Biochemist: The target is a cupin domain-containing protein from Aurantimonadaceae: MKASLSDVLARLLKPSPDSEPADGAEAFAHGSMSLRGCLPKAGHPQTLDQDAIYLVATGHCELMQADDTTALKAGDAVFVRAGAEHRFETTSEDFSAWLVLWGPAGGEAPALPPSVFAAIDA

The starting nanobody, numbered sequentially along its chain, is: QVQLVESGGGLVQAGGSLRLSCAASGRLSKGSLVGWFRQAPGKEREIVGAILGIADATYYADSVRGRVTISRDYAQNTVYLQMNSLKPEDTAVYYCAARTERRRYLSVAPGEFDYWGQGTQVTVSS

Computed backbone of the complex, before any changes:
Amino acid sequence: MKASLSDVLARLLKPSPDSEPADGAEAFAHGSMSLRGCLPKAGHPQTLDQDAIYLVATGHCELMQADDTTALKAGDAVFVRAGAEHRFETTSEDFSAWLVLWGPAGGEAPALPPSVFAAIDA
Amino acid sequence: QVQLVESGGGLVQAGGSLRLSCAASGRLSKGSLVGWFRQAPGKEREIVGAILGIADATYYADSVRGRVTISRDYAQNTVYLQMNSLKPEDTAVYYCAARTERRRYLSVAPGEFDYWGQGTQVTVSS
């Protein structure tokens, strides 16, 4: 399966006033994984139900996540944990990104510490 | 503030081609949406197509799909509408329109455009 950013973003251009708003469109999906092309809006805190990666396709931005600010430009990737609040700031006029989501709602569980059963197997 | 001036309209025979130009006098960012609309006598204004500067994403109405191409020249601040295989039903006044602010919605409805040109007449004869 292949997606081009221009084709995905073109699907956001709706023909009528009764079109629902969208700042992203799904390119394709497989199982729990989906790939979206998106135009993230600056200044708006948001959360995602799944673990995700933003891959900056064009332009640049700053991503604020908790106490961290990360500068991103085309070619960069950033992981966002399910449920983590994040906000784009200082976005360039041409900023766009791919967004990959995967895994269960609420995200993958952290690695469990070694358990009694794991120690028995060893 | 943006002013839009269309040109390139005229009389053409069915099967012919025309290239319309929309020259802008203000800044059109890469986040701007530029659309071409048309209005035939007695009909409502309808979208022909639109181009978003991000990735040059384009939309075309079903009635013209495969027969028109929208392109943008950022250096000359101009958007073109190339129309091929023209039909008499393509006869209309063609308008250029722009939305310069990046918004949450990406709609090509006429009410979403803030700036409009005066229009250029295209007449396609049988």
């Amino acid at each position: 399966m292949k997606a081009s950013l221009s084709d995905v973003l073109a699907r956001l251009l709706k023909p009528s006033p009764d079109s629902e708003p969208a700042d992203g469109a799904e390119a394709f999906a497989h199982g729990s994984m989906s790939l979206r092309g998106c135009l993230p809006k600056a200044g708006h805190p948001q959360t995602l139900d799944q673990d995700a990666i933003y891959l900056v396709a064009t332009g640049h931005c700053e991503l604020m996540q908790a106490d961290d600010t990360t500068a991103l430009k085309a070619g960069d990737a950033v992981f966002v944990r399910a449920g983590a609040e994040h906000r784009f700031e200082t976005t360039s006029e041409d900023f766009s990104a791919w967004l990959v989501l995967w895994g269960p709602a609420g995200g993958e569980a952290p690695a469990l510490p070694p358990s009694v059963f794991a120690a028995i197997d060893a | 503030q943006v002013q839009l001036v269309e040109s390139g309209g005229g009389l053409v025979q069915a099967g012919g081609s025309l290239r319309l130009s929309c020259a802008a006098s203000g800044r059109l960012s890469k986040g701007s949406l530029v659309g071409w609309f048309r209005q035939a006598p007695g009909k409502e204004r309808e979208i022909v197509g639109a181009i978003l500067g991000i990735a040059d994403a384009t939309y075309y109405a079903d009635s013209v799909r495969g027969r028109v191409t929208i392109s943008r020249d950022y250096a000359q601040n101009t958007v073109y509408l190339q129309m091929n295989s023209l039909k008499p039903e393509d006869t209309a006044v063609y308008y250029c329109a722009a939305r310069t602010e990046r918004r949450r919605y990406l709609s090509v409805a006429p009410g979403e455009f803030d700036y409009w040109g005066q229009g250029t007449q295209v007449t396609v004869s049988s």

Structural biologist: All structures and outcomes here are a model's predictions, plausible but untested by experiment.

Biochemist: The first variant combines L52Q and R102L. In CDR2, L52 grazes target L39; in CDR3, R102 packs against L39 and hydrogen-bonds to the target backbone at P40 and F95. What happens?

Structural biologist: Predicted affinity falls sharply, and no reliable pose emerges. Leucine cannot make arginine's side-chain hydrogen bonds, and glutamine puts polarity beside a hydrophobic residue, so either could be responsible.

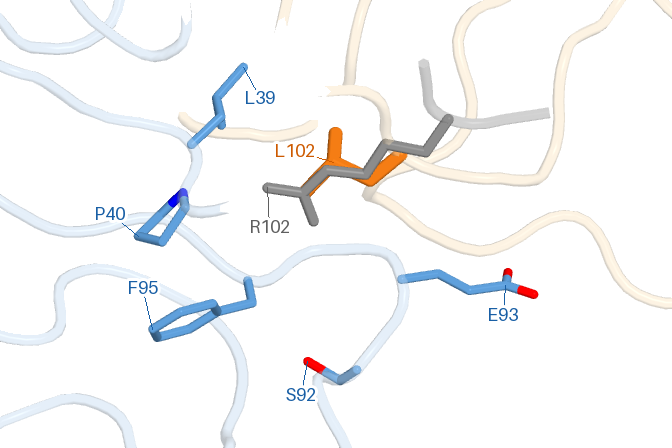
R102L near target L39, P40 and F95, with the old side chain gray, the new one orange and target residues blue. Each close-up shows one of several predicted models, with close polar atoms joined by dashes; the text follows the consensus of the predictions, so the two can differ.

Biochemist: What about R102E with S107K? CDR3's S107 brushes target K14 and S16.

Structural biologist: Predicted affinity is about the same, so the template stays. E102 has no stable contact, and K107 only skims target K14, S16 and P17. Arginine's bonds seem dispensable, unless the lysine compensates.

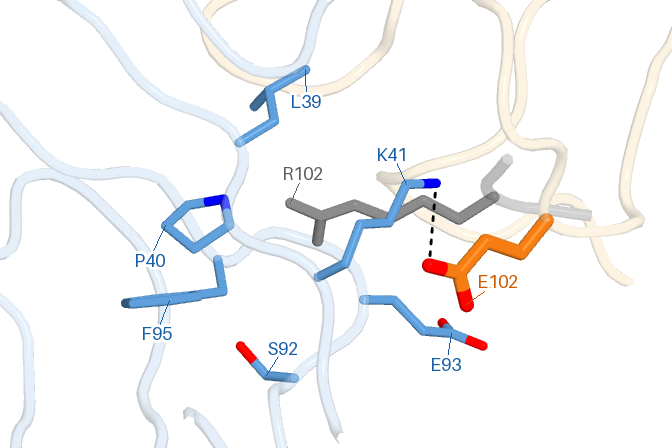
R102E near target L39, P40 and F95.

Biochemist: And L52N with S107R, replacing those light contacts with target L39, K14 and S16?

Structural biologist: A steep fall in predicted affinity, with no dependable pose. A polar residue at binder position 52 again accompanies a collapse, hinting that it needs hydrophobicity, though neither variant isolates it.

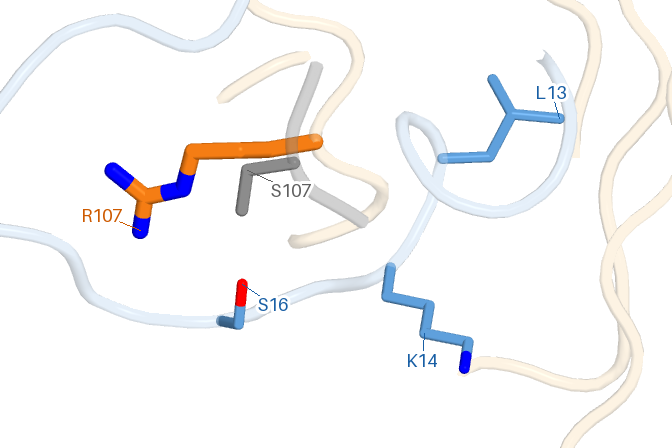
S107R near target K14 and S16.

Biochemist: In CDR1, K30 rests against target D94. What does K30R do?

Structural biologist: It leaves predicted affinity essentially unchanged and is not kept. Arginine preserves the charge and the packing. Small gains elsewhere, including binder R104 meeting target K41, bring no evident benefit.

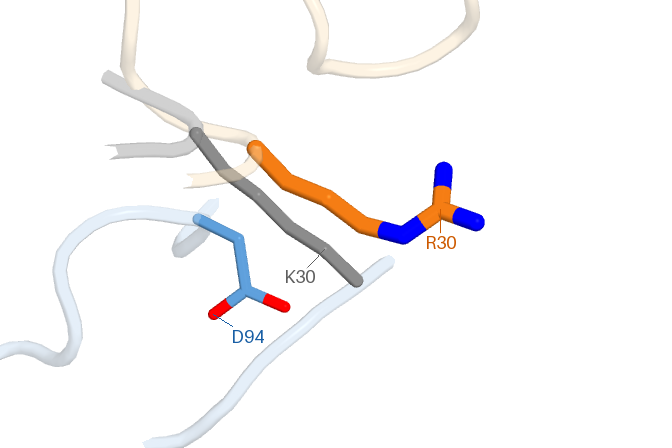
K30R beside target D94.

Biochemist: Next come Y59P in CDR2 and V108N in CDR3. Both original residues lie against target L13 and P15, and V108 pairs backbones with target K14.

Structural biologist: Predicted affinity falls heavily, and the binder cannot be placed confidently. Losing an aromatic ring and a nonpolar side chain probably strips the cover from this hydrophobic patch; proline could also distort the binder.

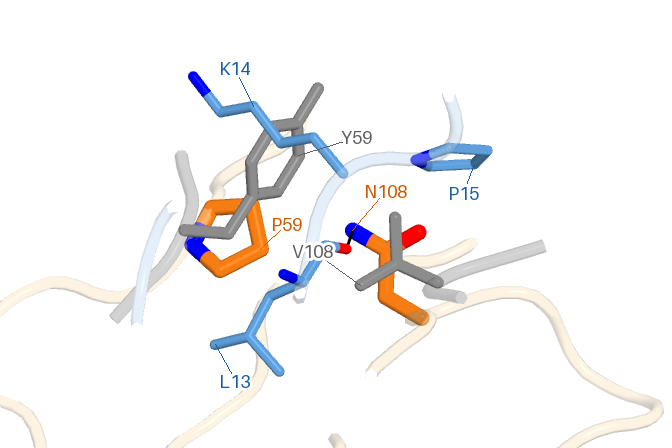
V108N and Y59P near target L13, K14 and P15.

Biochemist: CDR2's I54 packs against target L9, L39 and D94. How does I54G fare?

Structural biologist: Predicted affinity rises, making this the template. Glycine merely grazes target T58 and D94. Binder R102 gains a hydrogen bond to the target's E93 backbone but leaves L39, and binder A55 loses its packing on the target helix. The loops may settle differently, but the contacts don't readily explain the gain.

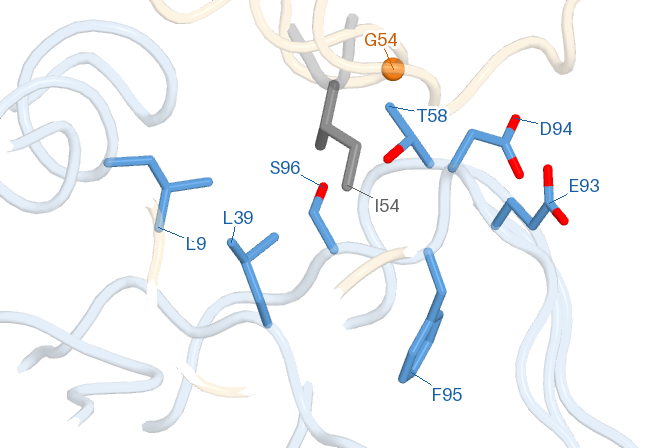
I54G near target L9, L39, T58 and D94.

Biochemist: Now S29K with G54T. CDR1's S29 touches and hydrogen-bonds to target E93, while G54 makes only that faint contact.

Structural biologist: There is a large fall in predicted affinity. K29 keeps the packing without the hydrogen bond, T54 meets target L39 and S96, and binder K30 gains a salt bridge to target D94. The lost bond or a poorly accommodated threonine hydroxyl might outweigh these additions.

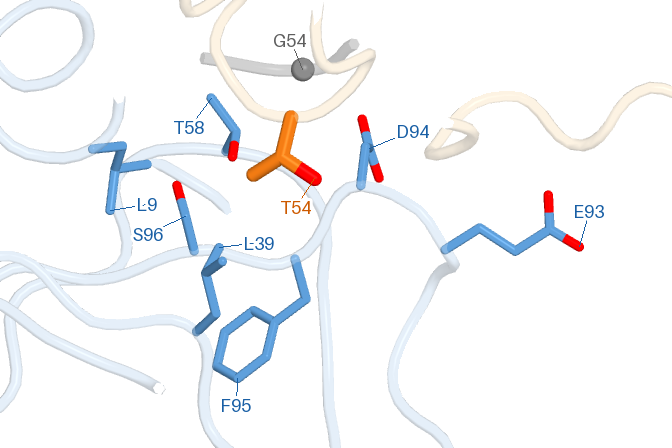
G54T near target L39, D94 and S96.

Biochemist: What of S29P with L106Y? Besides S29's hold on target E93, CDR3's L106 packs on target L12 and L13 and pairs backbones with K14.

Structural biologist: This pair raises predicted affinity and becomes the template. P29 rests on E93, while Y106 retains the L13 and K14 contacts and adds a backbone bond to L12. Binder R27 and K30 engage E93, and binder L33 meets L13. Proline may stiffen CDR1 and tyrosine may seat CDR3 better, but their contributions cannot be separated.

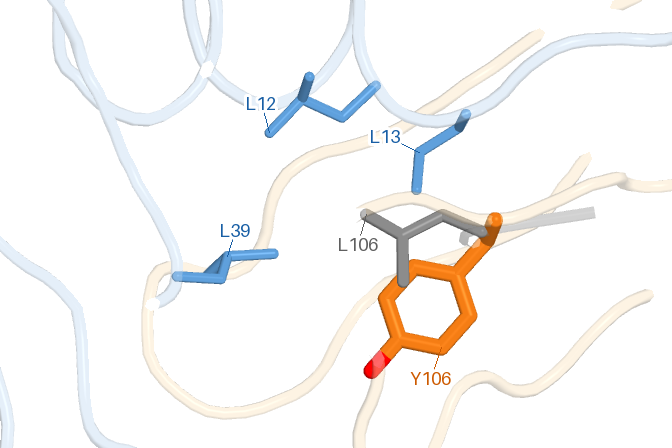
L106Y near target L12, L13 and L39.

Biochemist: How does K30R do here, where K30 packs on target D94 and its backbone bonds to E93?

Structural biologist: Again predicted affinity holds level, and lysine stays. Arginine forms a salt bridge with D94, perhaps just trading one interaction for another.

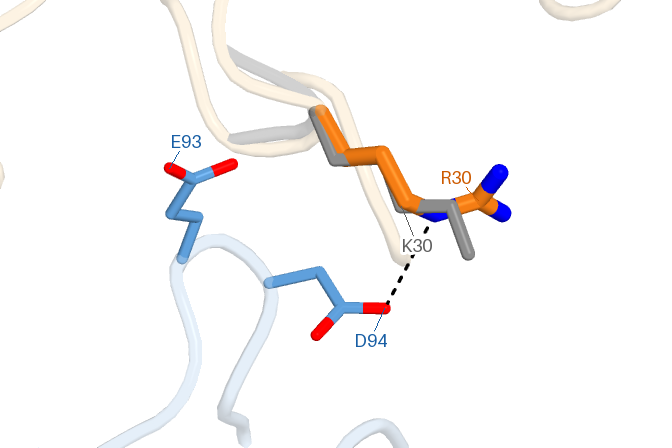
K30R beside target E93 and D94.

Biochemist: Consider A57R with R104S. CDR2's A57 sits against the target helix at S6, L9 and A10; CDR3's R104 touches target K41 and forms a salt bridge with E20.

Structural biologist: Predicted affinity plunges, leaving no trustworthy pose. Arginine may be too bulky against the helix, and serine cannot maintain the salt bridge.

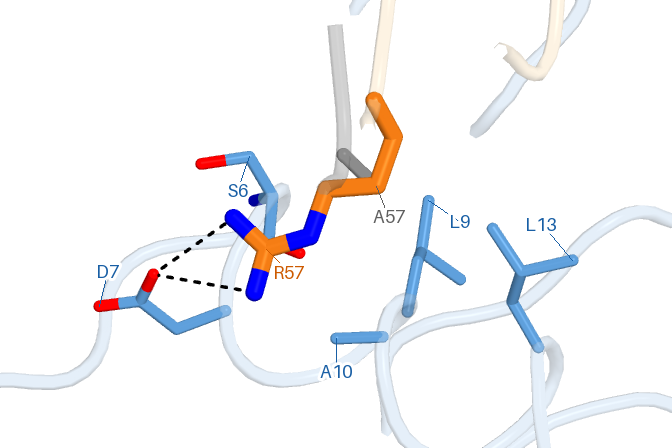
A57R near target S6, L9 and A10.

Biochemist: And G31N with D56T? CDR1's G31 pairs backbones with target E93, and CDR2's D56 brushes target S6.

Structural biologist: The model finds no convincing pose, and predicted affinity falls a long way. Glycine may permit a backbone shape needed beside E93, though threonine could equally disturb CDR2.

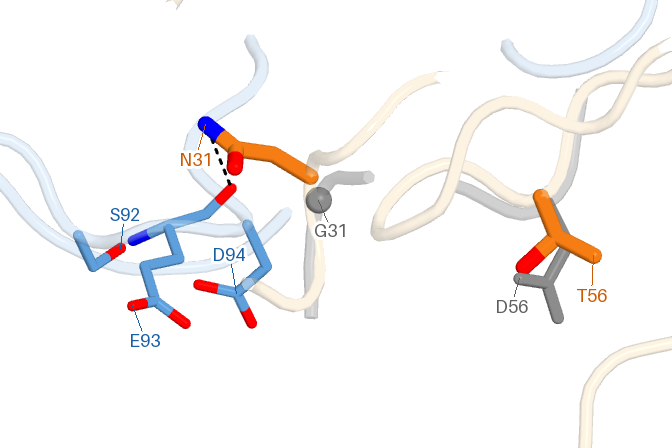
G31N and D56T, with target S92, E93 and D94.

Biochemist: CDR3's R103 lies near a like charge, target K41. What follows from R103Y?

Structural biologist: Predicted affinity falls. Tyrosine packs on K41 and binder Y106 reaches target L39, but binder L33, L52 and R104 lose packing on target L13, L39 and K41, respectively. That rearrangement seems to cost more than relieving the repulsion gains.

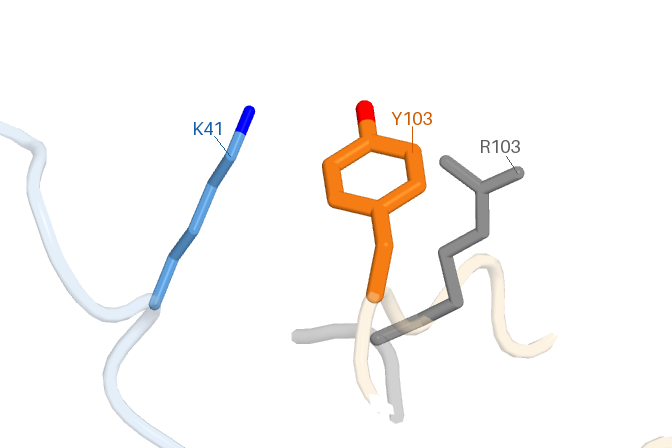
R103Y beside target K41, with the old binder laid onto the new pose.

Biochemist: Then V108W, where valine lies against target L13, K14 and P15 and pairs backbones with K14?

Structural biologist: It lowers predicted affinity greatly. Tryptophan touches the same residues and bonds to L13's backbone, but the K14 pairing disappears. Binder Y59 and Y105 also lose target P15 and L12, suggesting that the large ring pries the surfaces apart.

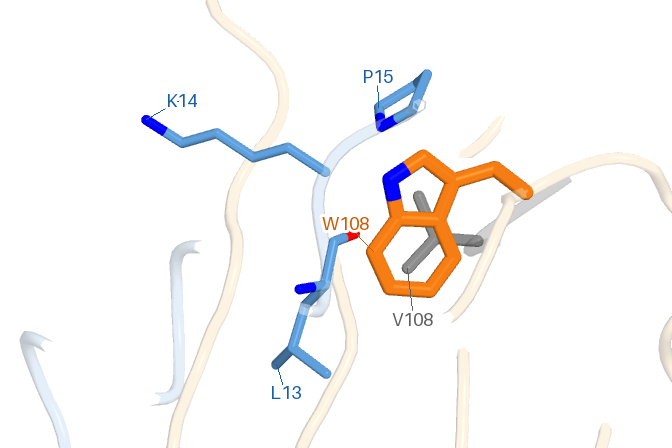
V108W near target L13, K14 and P15.

Biochemist: Next is G54I with A109T. G54 skims target T58 and D94, and CDR3's A109 skims target P15.

Structural biologist: Predicted affinity rises, and both edits enter the template. Isoleucine regains target L9, L39 and D94, binder A55 returns to the helix, and T109 lightly touches target P15, S16 and P17. Since removing isoleucine helped earlier, either its value depends on the changed surroundings or threonine supplies the gain.

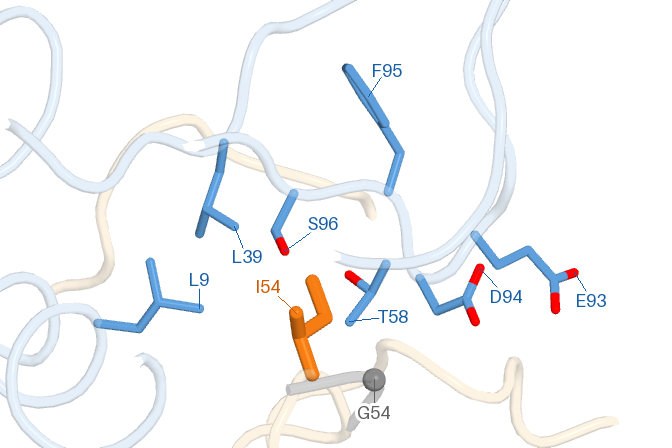
G54I near target L9, L39 and D94.

Biochemist: What about A55G with R104G? A55 packs on target L5 and S6, and R104 on target K41.

Structural biologist: Down goes predicted affinity. Both glycines make only glancing contacts, so lost packing and floppier loops are plausible causes.

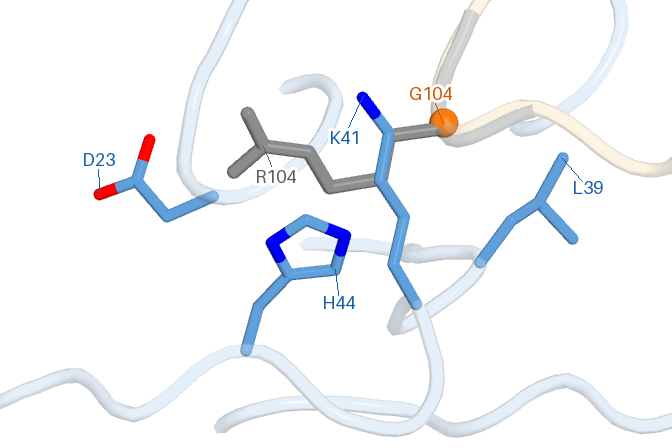
R104G near target L39 and K41.

Biochemist: And L52I with Y105E? L52 now rests on target L13, and CDR3's Y105 on target L12.

Structural biologist: Predicted affinity falls markedly. I52 keeps L13, but E105 lies against target P21 instead of L12, and binder Y106 loses its backbone bond to L12. Despite new hydrogen bonds elsewhere, swapping a ring for a charge may unseat CDR3, though isoleucine could contribute.

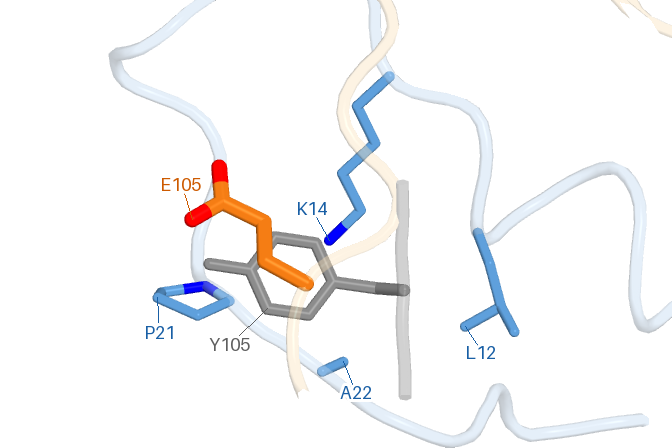
Y105E near target L12 and P21.

Biochemist: In CDR1, R27 forms a salt bridge with target E93 and L33 packs on target L13. How do R27L and L33W fare together?

Structural biologist: The fall in predicted affinity is large. L27 makes no lasting contact, and although W33 still touches L13, binder Y105 and Y106 lose their hold on target L12. Both the missing charge and crowding by tryptophan could matter.

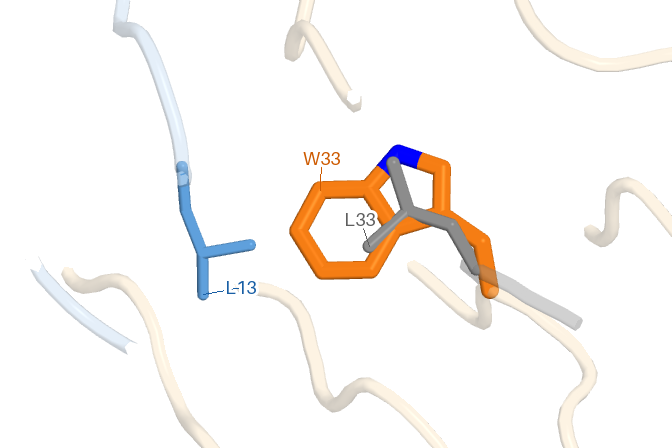
L33W beside target L13.

Biochemist: Which design is best overall, and what does this target want?

Structural biologist: The best carries S29P, L106Y and A109T, with I54 restored. Its interface is confidently modelled, and its predicted affinity is far above the start's: QVQLVESGGGLVQAGGSLRLSCAASGRLPKGSLVGWFRQAPGKEREIVGAILGIADATYYADSVRGRVTISRDYAQNTVYLQMNSLKPEDTAVYYCAARTERRRYYSVTPGEFDYWGQGTQVTVSS

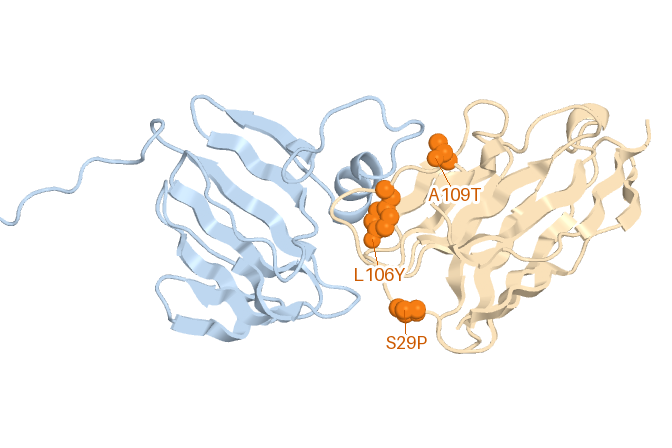
The final complex, with the target pale blue, the binder pale orange and side chains differing from the start as orange spheres.

The predictions favor nonpolar cover for target L12, L13 and P15, supplied by binder L33, L52, Y59, Y105, Y106 and a compact V108, with backbone pairing to target L12 and K14. Small alanines at binder 55 and 57 suit the target helix, while position 54 accepts isoleucine or glycine depending on context. Target E93 and D94 are well served by binder R27, P29 and either lysine or arginine at 30. Binder R103 and R104 are worth retaining near target K41, whereas R102 appears more replaceable.

The predictions argue against tryptophan at binder 108 and tyrosine at 103. Less certainly, because the edits come in pairs, they discourage polar residues at 52 and 108, bulk at 33 and 57, glutamate at 105 and replacing G31.